A nanobody against a DapH/DapD/GlmU-related protein from Serratia symbiotica

The binder covers a surface made mostly of loops, together with parts of the short strands beside them, on a DapH/DapD/GlmU-related protein from Serratia symbiotica. The patch mixes polar side chains, exposed backbone and nonpolar groups, including tyrosine and proline rings. Every structure and outcome described here comes from computational prediction, and none has been measured.

The target sequence, which may be a single domain of the protein, is: MLTEIYIYFAKKITPSRAKHILNVKKLRKNAAHSLLRKSGVIIPPSSCIVAPFHFGSGNIAIGENTYINYDCICIDYSAIKIGSNVLIGPRVTLSTVTHPTEPTARLSNQRNIYSPITIEDNVFIGTNVTILPGVTIGANSVIAANSVVTSSVPADCLYAGTPARFKKSL

The starting binder, a 116-residue nanobody (VHH), is: EVKLVESGGGLVQPGGSLRLSCAASGSISRFLSMGWYRQTPGKQRDLVADILSSGSTLYGDSVKGRFTISRDNTKNTVYLQMNSLKPEDTAVYYCYGFLKRGDSYWGQGTQVTVSS

Folding the sequences together gives this model.
Amino acid sequence: MLTEIYIYFAKKITPSRAKHILNVKKLRKNAAHSLLRKSGVIIPPSSCIVAPFHFGSGNIAIGENTYINYDCICIDYSAIKIGSNVLIGPRVTLSTVTHPTEPTARLSNQRNIYSPITIEDNVFIGTNVTILPGVTIGANSVIAANSVVTSSVPADCLYAGTPARFKKSL
Amino acid sequence: EVKLVESGGGLVQPGGSLRLSCAASGSISRFLSMGWYRQTPGKQRDLVADILSSGSTLYGDSVKGRFTISRDNTKNTVYLQMNSLKPEDTAVYYCYGFLKRGDSYWGQGTQVTVSS
């Protein structure tokens, strides 16, 4: 009650505060969507994110009829686009940031590498997948559970493994 | 639907300055974020600067304090002021726009070369 009244009257809510409320309070779907939108996340009424859900900047846009299961992490320093009709399993991580593998580079003024992630329409991402910065997953493709996606995936493909590799055309 | 056109790249000596512009084909109020990424051969595009519709900014570690992103809503243009340029800043610089509706767009890229 009090929390949903706060959400209703607030003009903007920081991503940090929104994430705390989302993951600590039991909210109706409409209140959860309003909370996310006031923190910068674009989510239509037809889509759903199941808490817990972690994000940091609100640099996220989600298309129609998309379902994101619980315990997902969006490290959204750079943009994260998730299309329409996307199914994302639990414990999926989308990270737009990484660090150099070279030790001297990590000690330099180039410690963070940021690049956006795009998940195109009708993609199915299995449980516990990790998607690295700069990756685009093409439309209709499937990423098998427990995969690590280190490079972009074409449309209409099944990819699996660590690192994820082509398995078959769909 | 949206075009992003970069300009202002070129050759400059170390310690010099350049100002990049990214003109959008429509109102930039439609963007959730706009920014600049750069790419050298063999590497992925990496963030230089990003500005959210809220006004919040993010800079790559190597450019903090030297580069400034800004926008002009009346000209539908995003700027990158690059000061104290170093040879390491040599790259193709891309404008990136992320619409509130979820579409994203890249510009064609403009070369910046920092060389004595």

Residues are numbered sequentially along each chain, without an antibody numbering scheme. At the start, the binder's framework lies along target residues N109 to P116, its CDR1 and CDR2 loops meet target N59, and its CDR3 reaches target I42 and the region around A79 and K81. Each round makes one swap in the best design so far, called the reference, and is judged against it.

Round 1. K100Y, in CDR3, makes predicted affinity fall sharply. The binder's lysine rests against target I42, whereas the tyrosine variant cannot be placed on the target with confidence. A rigid ring may be a poor substitute for a flexible, charged chain here, but the contacts cannot confirm this. The starting design remains the reference.

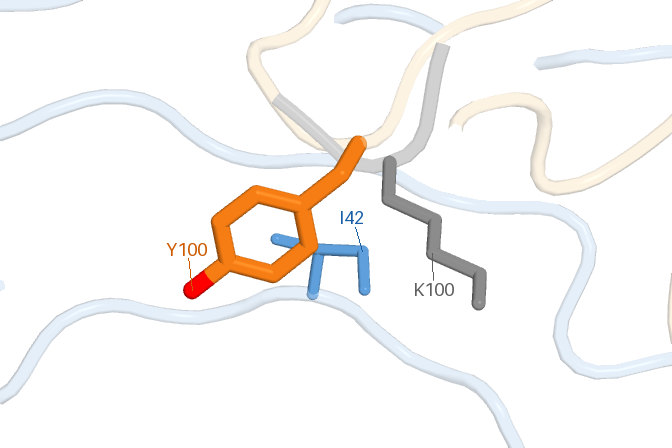
K100Y laid onto the earlier design's pose near target I42, with the old side chain in gray, the new one in orange and target residues in blue. Here and below, any dashes link polar atoms that lie close in one sampled model; the description keeps to bonds found in a majority of the models.

Round 2. With F98P, also in CDR3, the design ranks far higher. The phenylalanine spreads across target N59, I60, A61, A79, I80 and K81, while proline keeps only A79. Binder L32 gains contact with target A61, and binder L52 with N59. Meanwhile binder Y96 loses A79, and binder D103 loses its salt bridge to K81. Proline restricts the backbone and takes less room, so it may steady CDR3 while letting the neighboring loops settle closer. The F98P design becomes the reference.

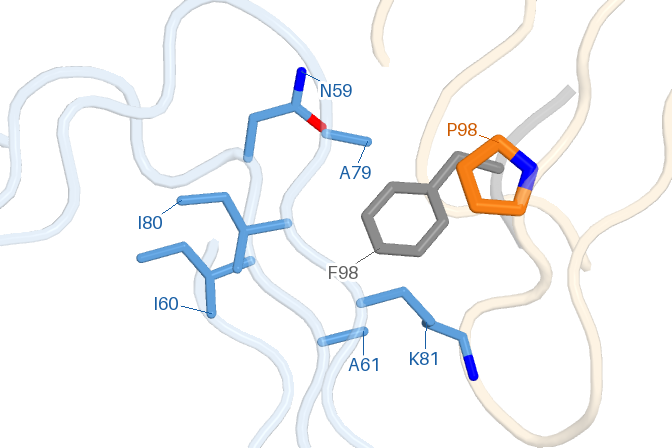
F98P with target N59, I60, A61, A79, I80 and K81.

Round 3. S33T, in CDR1, ranks lower. Serine hydrogen-bonds to target N59, but threonine only grazes N59 and A79. Binder L32 and D50 lose their hold on N59 as well. Since the hydroxyl is retained, the added methyl group probably disturbs a closely fitted arrangement around the asparagine. Serine stays.

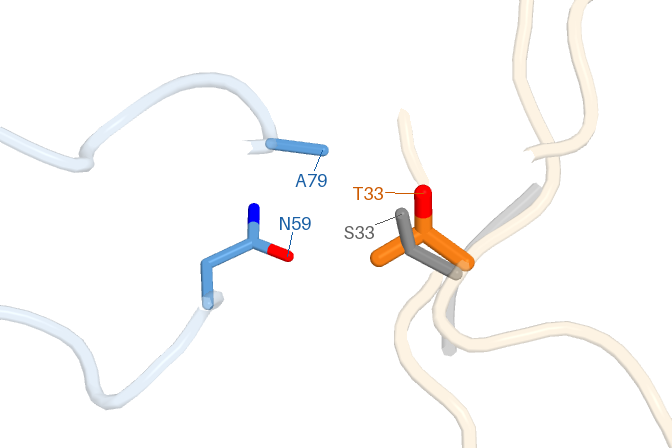
S33T with target N59 and A79.

Round 4. Predicted affinity drops steeply with L99A. This CDR3 leucine only brushes target A61 and K81, and alanine keeps a faint contact with K81. Elsewhere, the hydrogen bond from binder S33 to target N59 disappears. Leucine may therefore support the shape of the binding loops more than it grips the target, and it is retained.

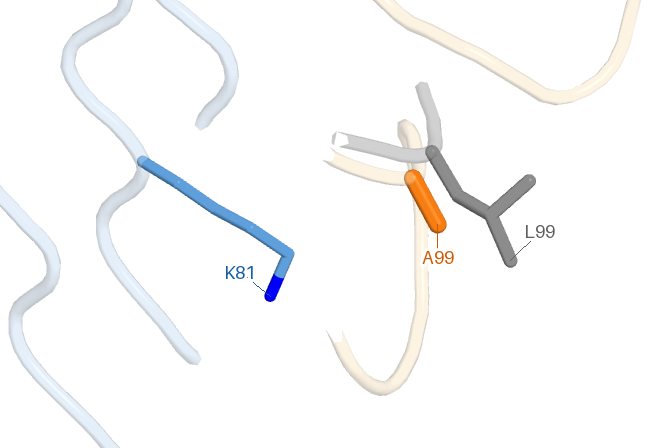
L99A with target K81.

Round 5. K100I ranks far below the reference. Unlike lysine, isoleucine makes no lasting contact with target I42 or any other target residue, and the binder shifts position. Binder S33 loses its hydrogen bond to N59, D61 its packing against N112, and S62 its backbone bond to N109. A hydrophobic neighbor on the target does not guarantee that a hydrophobic swap will fit, and the reference is unchanged.

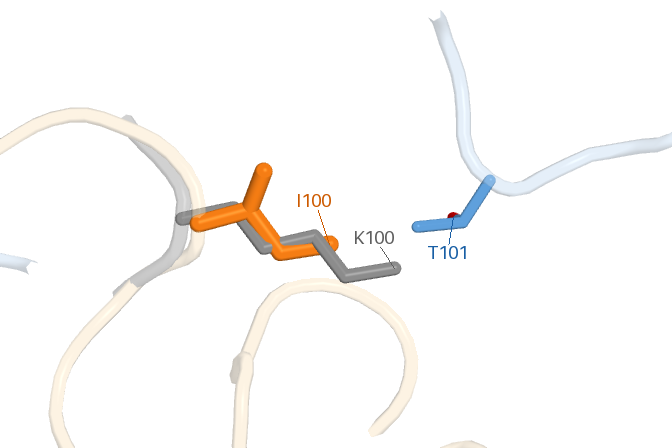
K100I with target T101, the old binder laid onto the new pose.

Round 6. Y96R, at the base of CDR3, brings a large fall in predicted affinity. Tyrosine lies against target P116, a common pairing of aromatic and proline rings. The arginine variant has no reliable binding pose. A flexible, charged side chain plausibly lacks the surface this proline needs, and the swap is dropped.

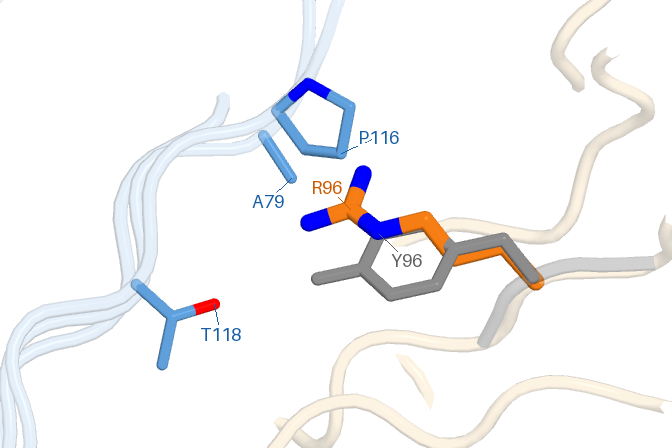
Y96R laid onto the earlier design's pose, with target A79, P116 and T118.

Round 7. For K100F, the ranking is much lower. Phenylalanine packs against target I42 just as lysine does. Binder Y37 also gains packing with target S78, and the backbone of binder S54 bonds to target K12, so the contacts do not explain the decline. Tyrosine, isoleucine and phenylalanine all lack lysine's charge and flexibility, and either property may matter. Lysine stays.

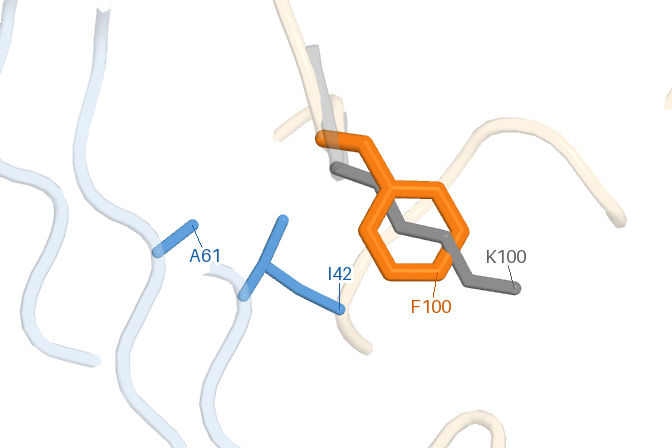
K100F with target I42 and A61.

Round 8. D103Q leaves predicted affinity essentially unchanged. Having lost its salt bridge in round 2, this CDR3 aspartate only skims target K81, and glutamine has no persistent contact. The negative charge appears to contribute little in this design. The reference keeps its aspartate.

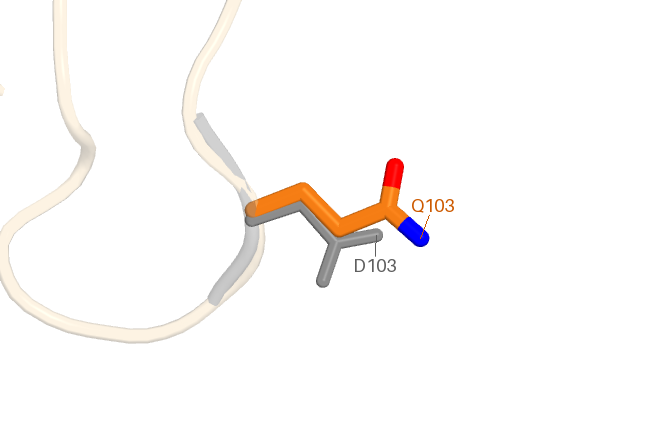
D103Q, with no target residue close enough to be drawn.

Round 9. The Y96H variant ranks far lower. Histidine fails to maintain tyrosine's contact with target P116, the binder moves, and the backbone bond between binder S62 and target N109 is lost. Histidine is aromatic, but its smaller, more polar ring seems unable to fill the same role. The swap is not kept.

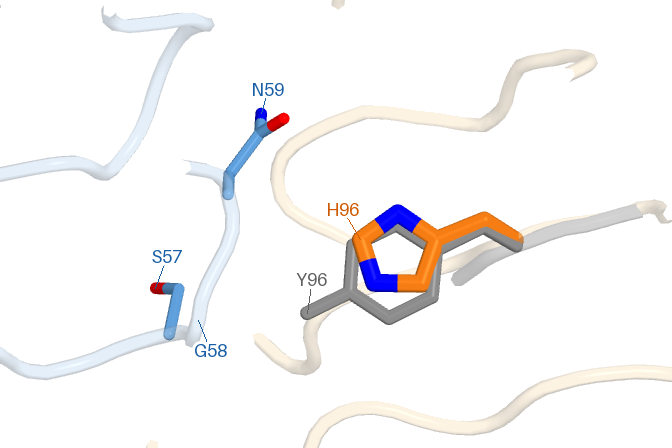
Y96H with target S57, G58 and N59, the old binder laid onto the new pose.

Round 10. S104P, late in CDR3, lowers predicted affinity greatly. Serine lightly touches target K81 and T118, and proline packs more firmly on T118. However, binder S33 and D50 lose their hydrogen bonds to target N59, and binder S62 loses its bond to N109. Constraining the backbone here may unsettle the wider interface, outweighing the local gain. Serine is retained.

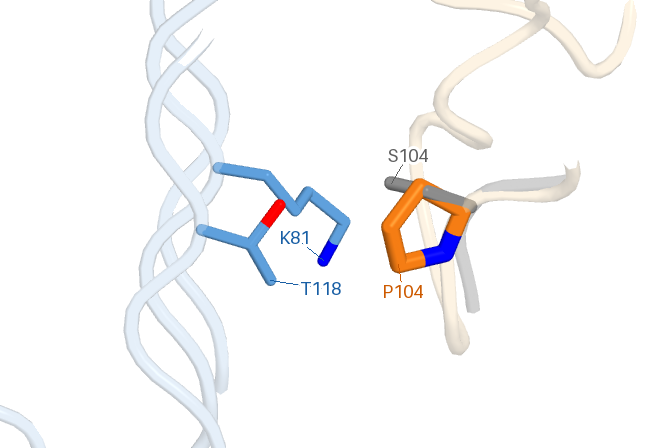
S104P with target K81 and T118.

Round 11. After D50V, in CDR2, predicted affinity falls a long way. Aspartate hydrogen-bonds to target N59, which a valine side chain cannot do, and the model finds no convincing pose for the variant. The asparagine probably needs a polar partner at this position. The reference stands.

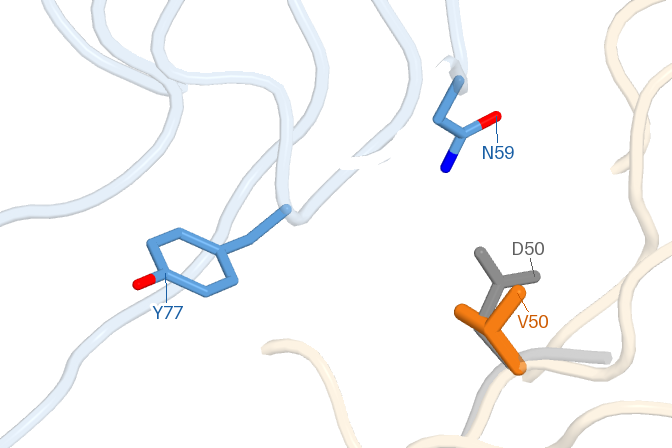
D50V laid onto the earlier design's pose, with target N59 and Y77.

Round 12. L32I, in CDR1, places the design far lower in the ranking. Leucine lies across target N59, I60 and A61. Isoleucine keeps A61 and reaches I42 but leaves N59 and I60, while the backbone of binder K100 gains a hydrogen bond to target K81. The two side chains are the same size, so branching closer to the backbone likely spoils the fit. Leucine stays.

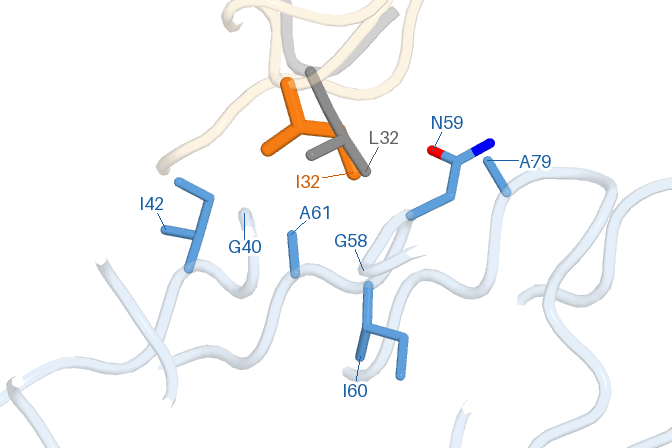
L32I with target G40, I42, G58, N59, I60, A61 and A79.

Round 13. With L58F, in CDR2, predicted affinity rises. In the reference, leucine packs against target Y77 alone, whereas phenylalanine reaches both Y77 and Y114. Its broader aromatic surface appears well suited to these neighboring tyrosines. The design carrying F98P and L58F becomes the reference.

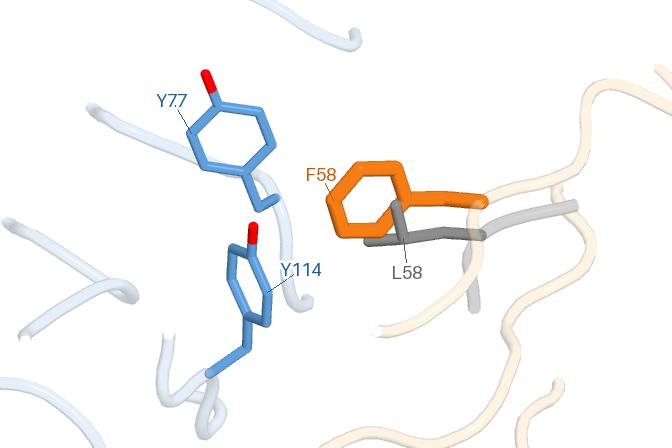
L58F with target Y77 and Y114.

Round 14. Y96Q ranks well below the new reference, a large loss. Tyrosine's packing on target P116 gives way to a complex too uncertain to interpret. Glutamine can form hydrogen bonds but presumably cannot replace the ring's flat face, and it is not adopted.

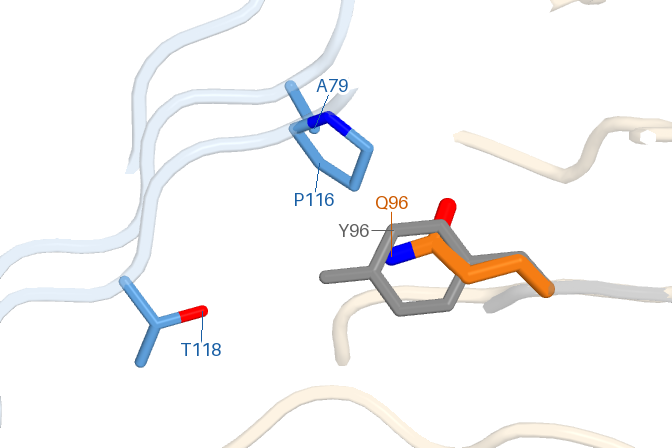
Y96Q laid onto the earlier design's pose, with target A79, P116 and T118.

Round 15. Y96N produces a steep fall in predicted affinity. The short asparagine makes no stable contact where tyrosine meets target P116. Together with the arginine, histidine and glutamine results, this suggests a need for a large aromatic ring, although the role of tyrosine's hydroxyl is untested. Tyrosine stays.

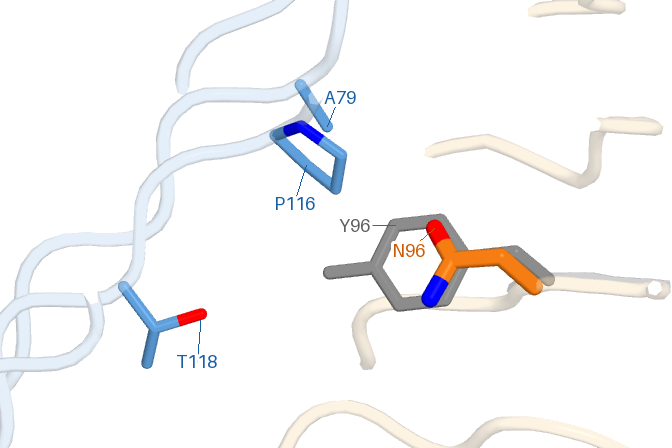
Y96N with target A79, P116 and T118.

The best design overall is that of round 13, which carries F98P and L58F. It ranks far higher than the start, and its interface is predicted with confidence.

Its sequence is: EVKLVESGGGLVQPGGSLRLSCAASGSISRFLSMGWYRQTPGKQRDLVADILSSGSTFYGDSVKGRFTISRDNTKNTVYLQMNSLKPEDTAVYYCYGPLKRGDSYWGQGTQVTVSS

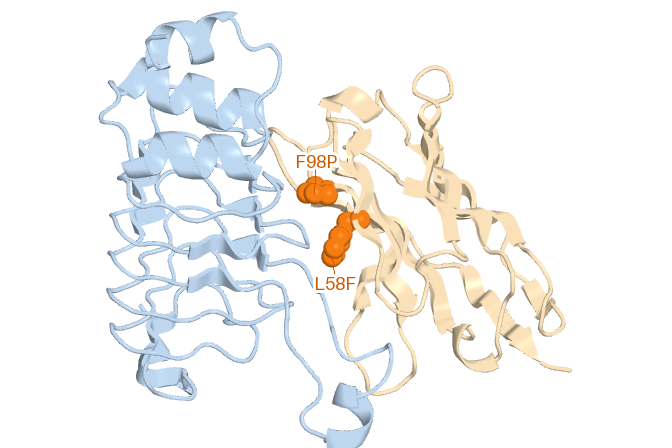
The final complex, with the target in pale blue, the binder in pale orange and the side chains that differ from the start as orange spheres.

Against this target, the predictions favor a binder that surrounds target N59 with a small hydroxyl at position 33, an aspartate at 50 and a leucine at 32. They favor aromatic rings at binder position 58, against target Y77 and Y114, and at 96, against P116. In CDR3, they prefer a compact proline at 98 beside target A79, leucine at 99 and lysine at 100 near I42, while position 103 tolerates glutamine. The framework supplies much of the remaining interface. Binder Y37 and W106 meet target P116, and binder Q44 to L47, D61 and S62 follow the target's N109 to S115 stretch, partly through backbone hydrogen bonds, though none of these positions was varied.

The predictions argue against branching near the backbone at 32 or 33, valine at 50, smaller polar or charged residues at 96, alanine at 99, bulky hydrophobic residues at 100 and proline at 104. A new local contact is a poor reason to keep a swap that loosens the binder's hold on target N59.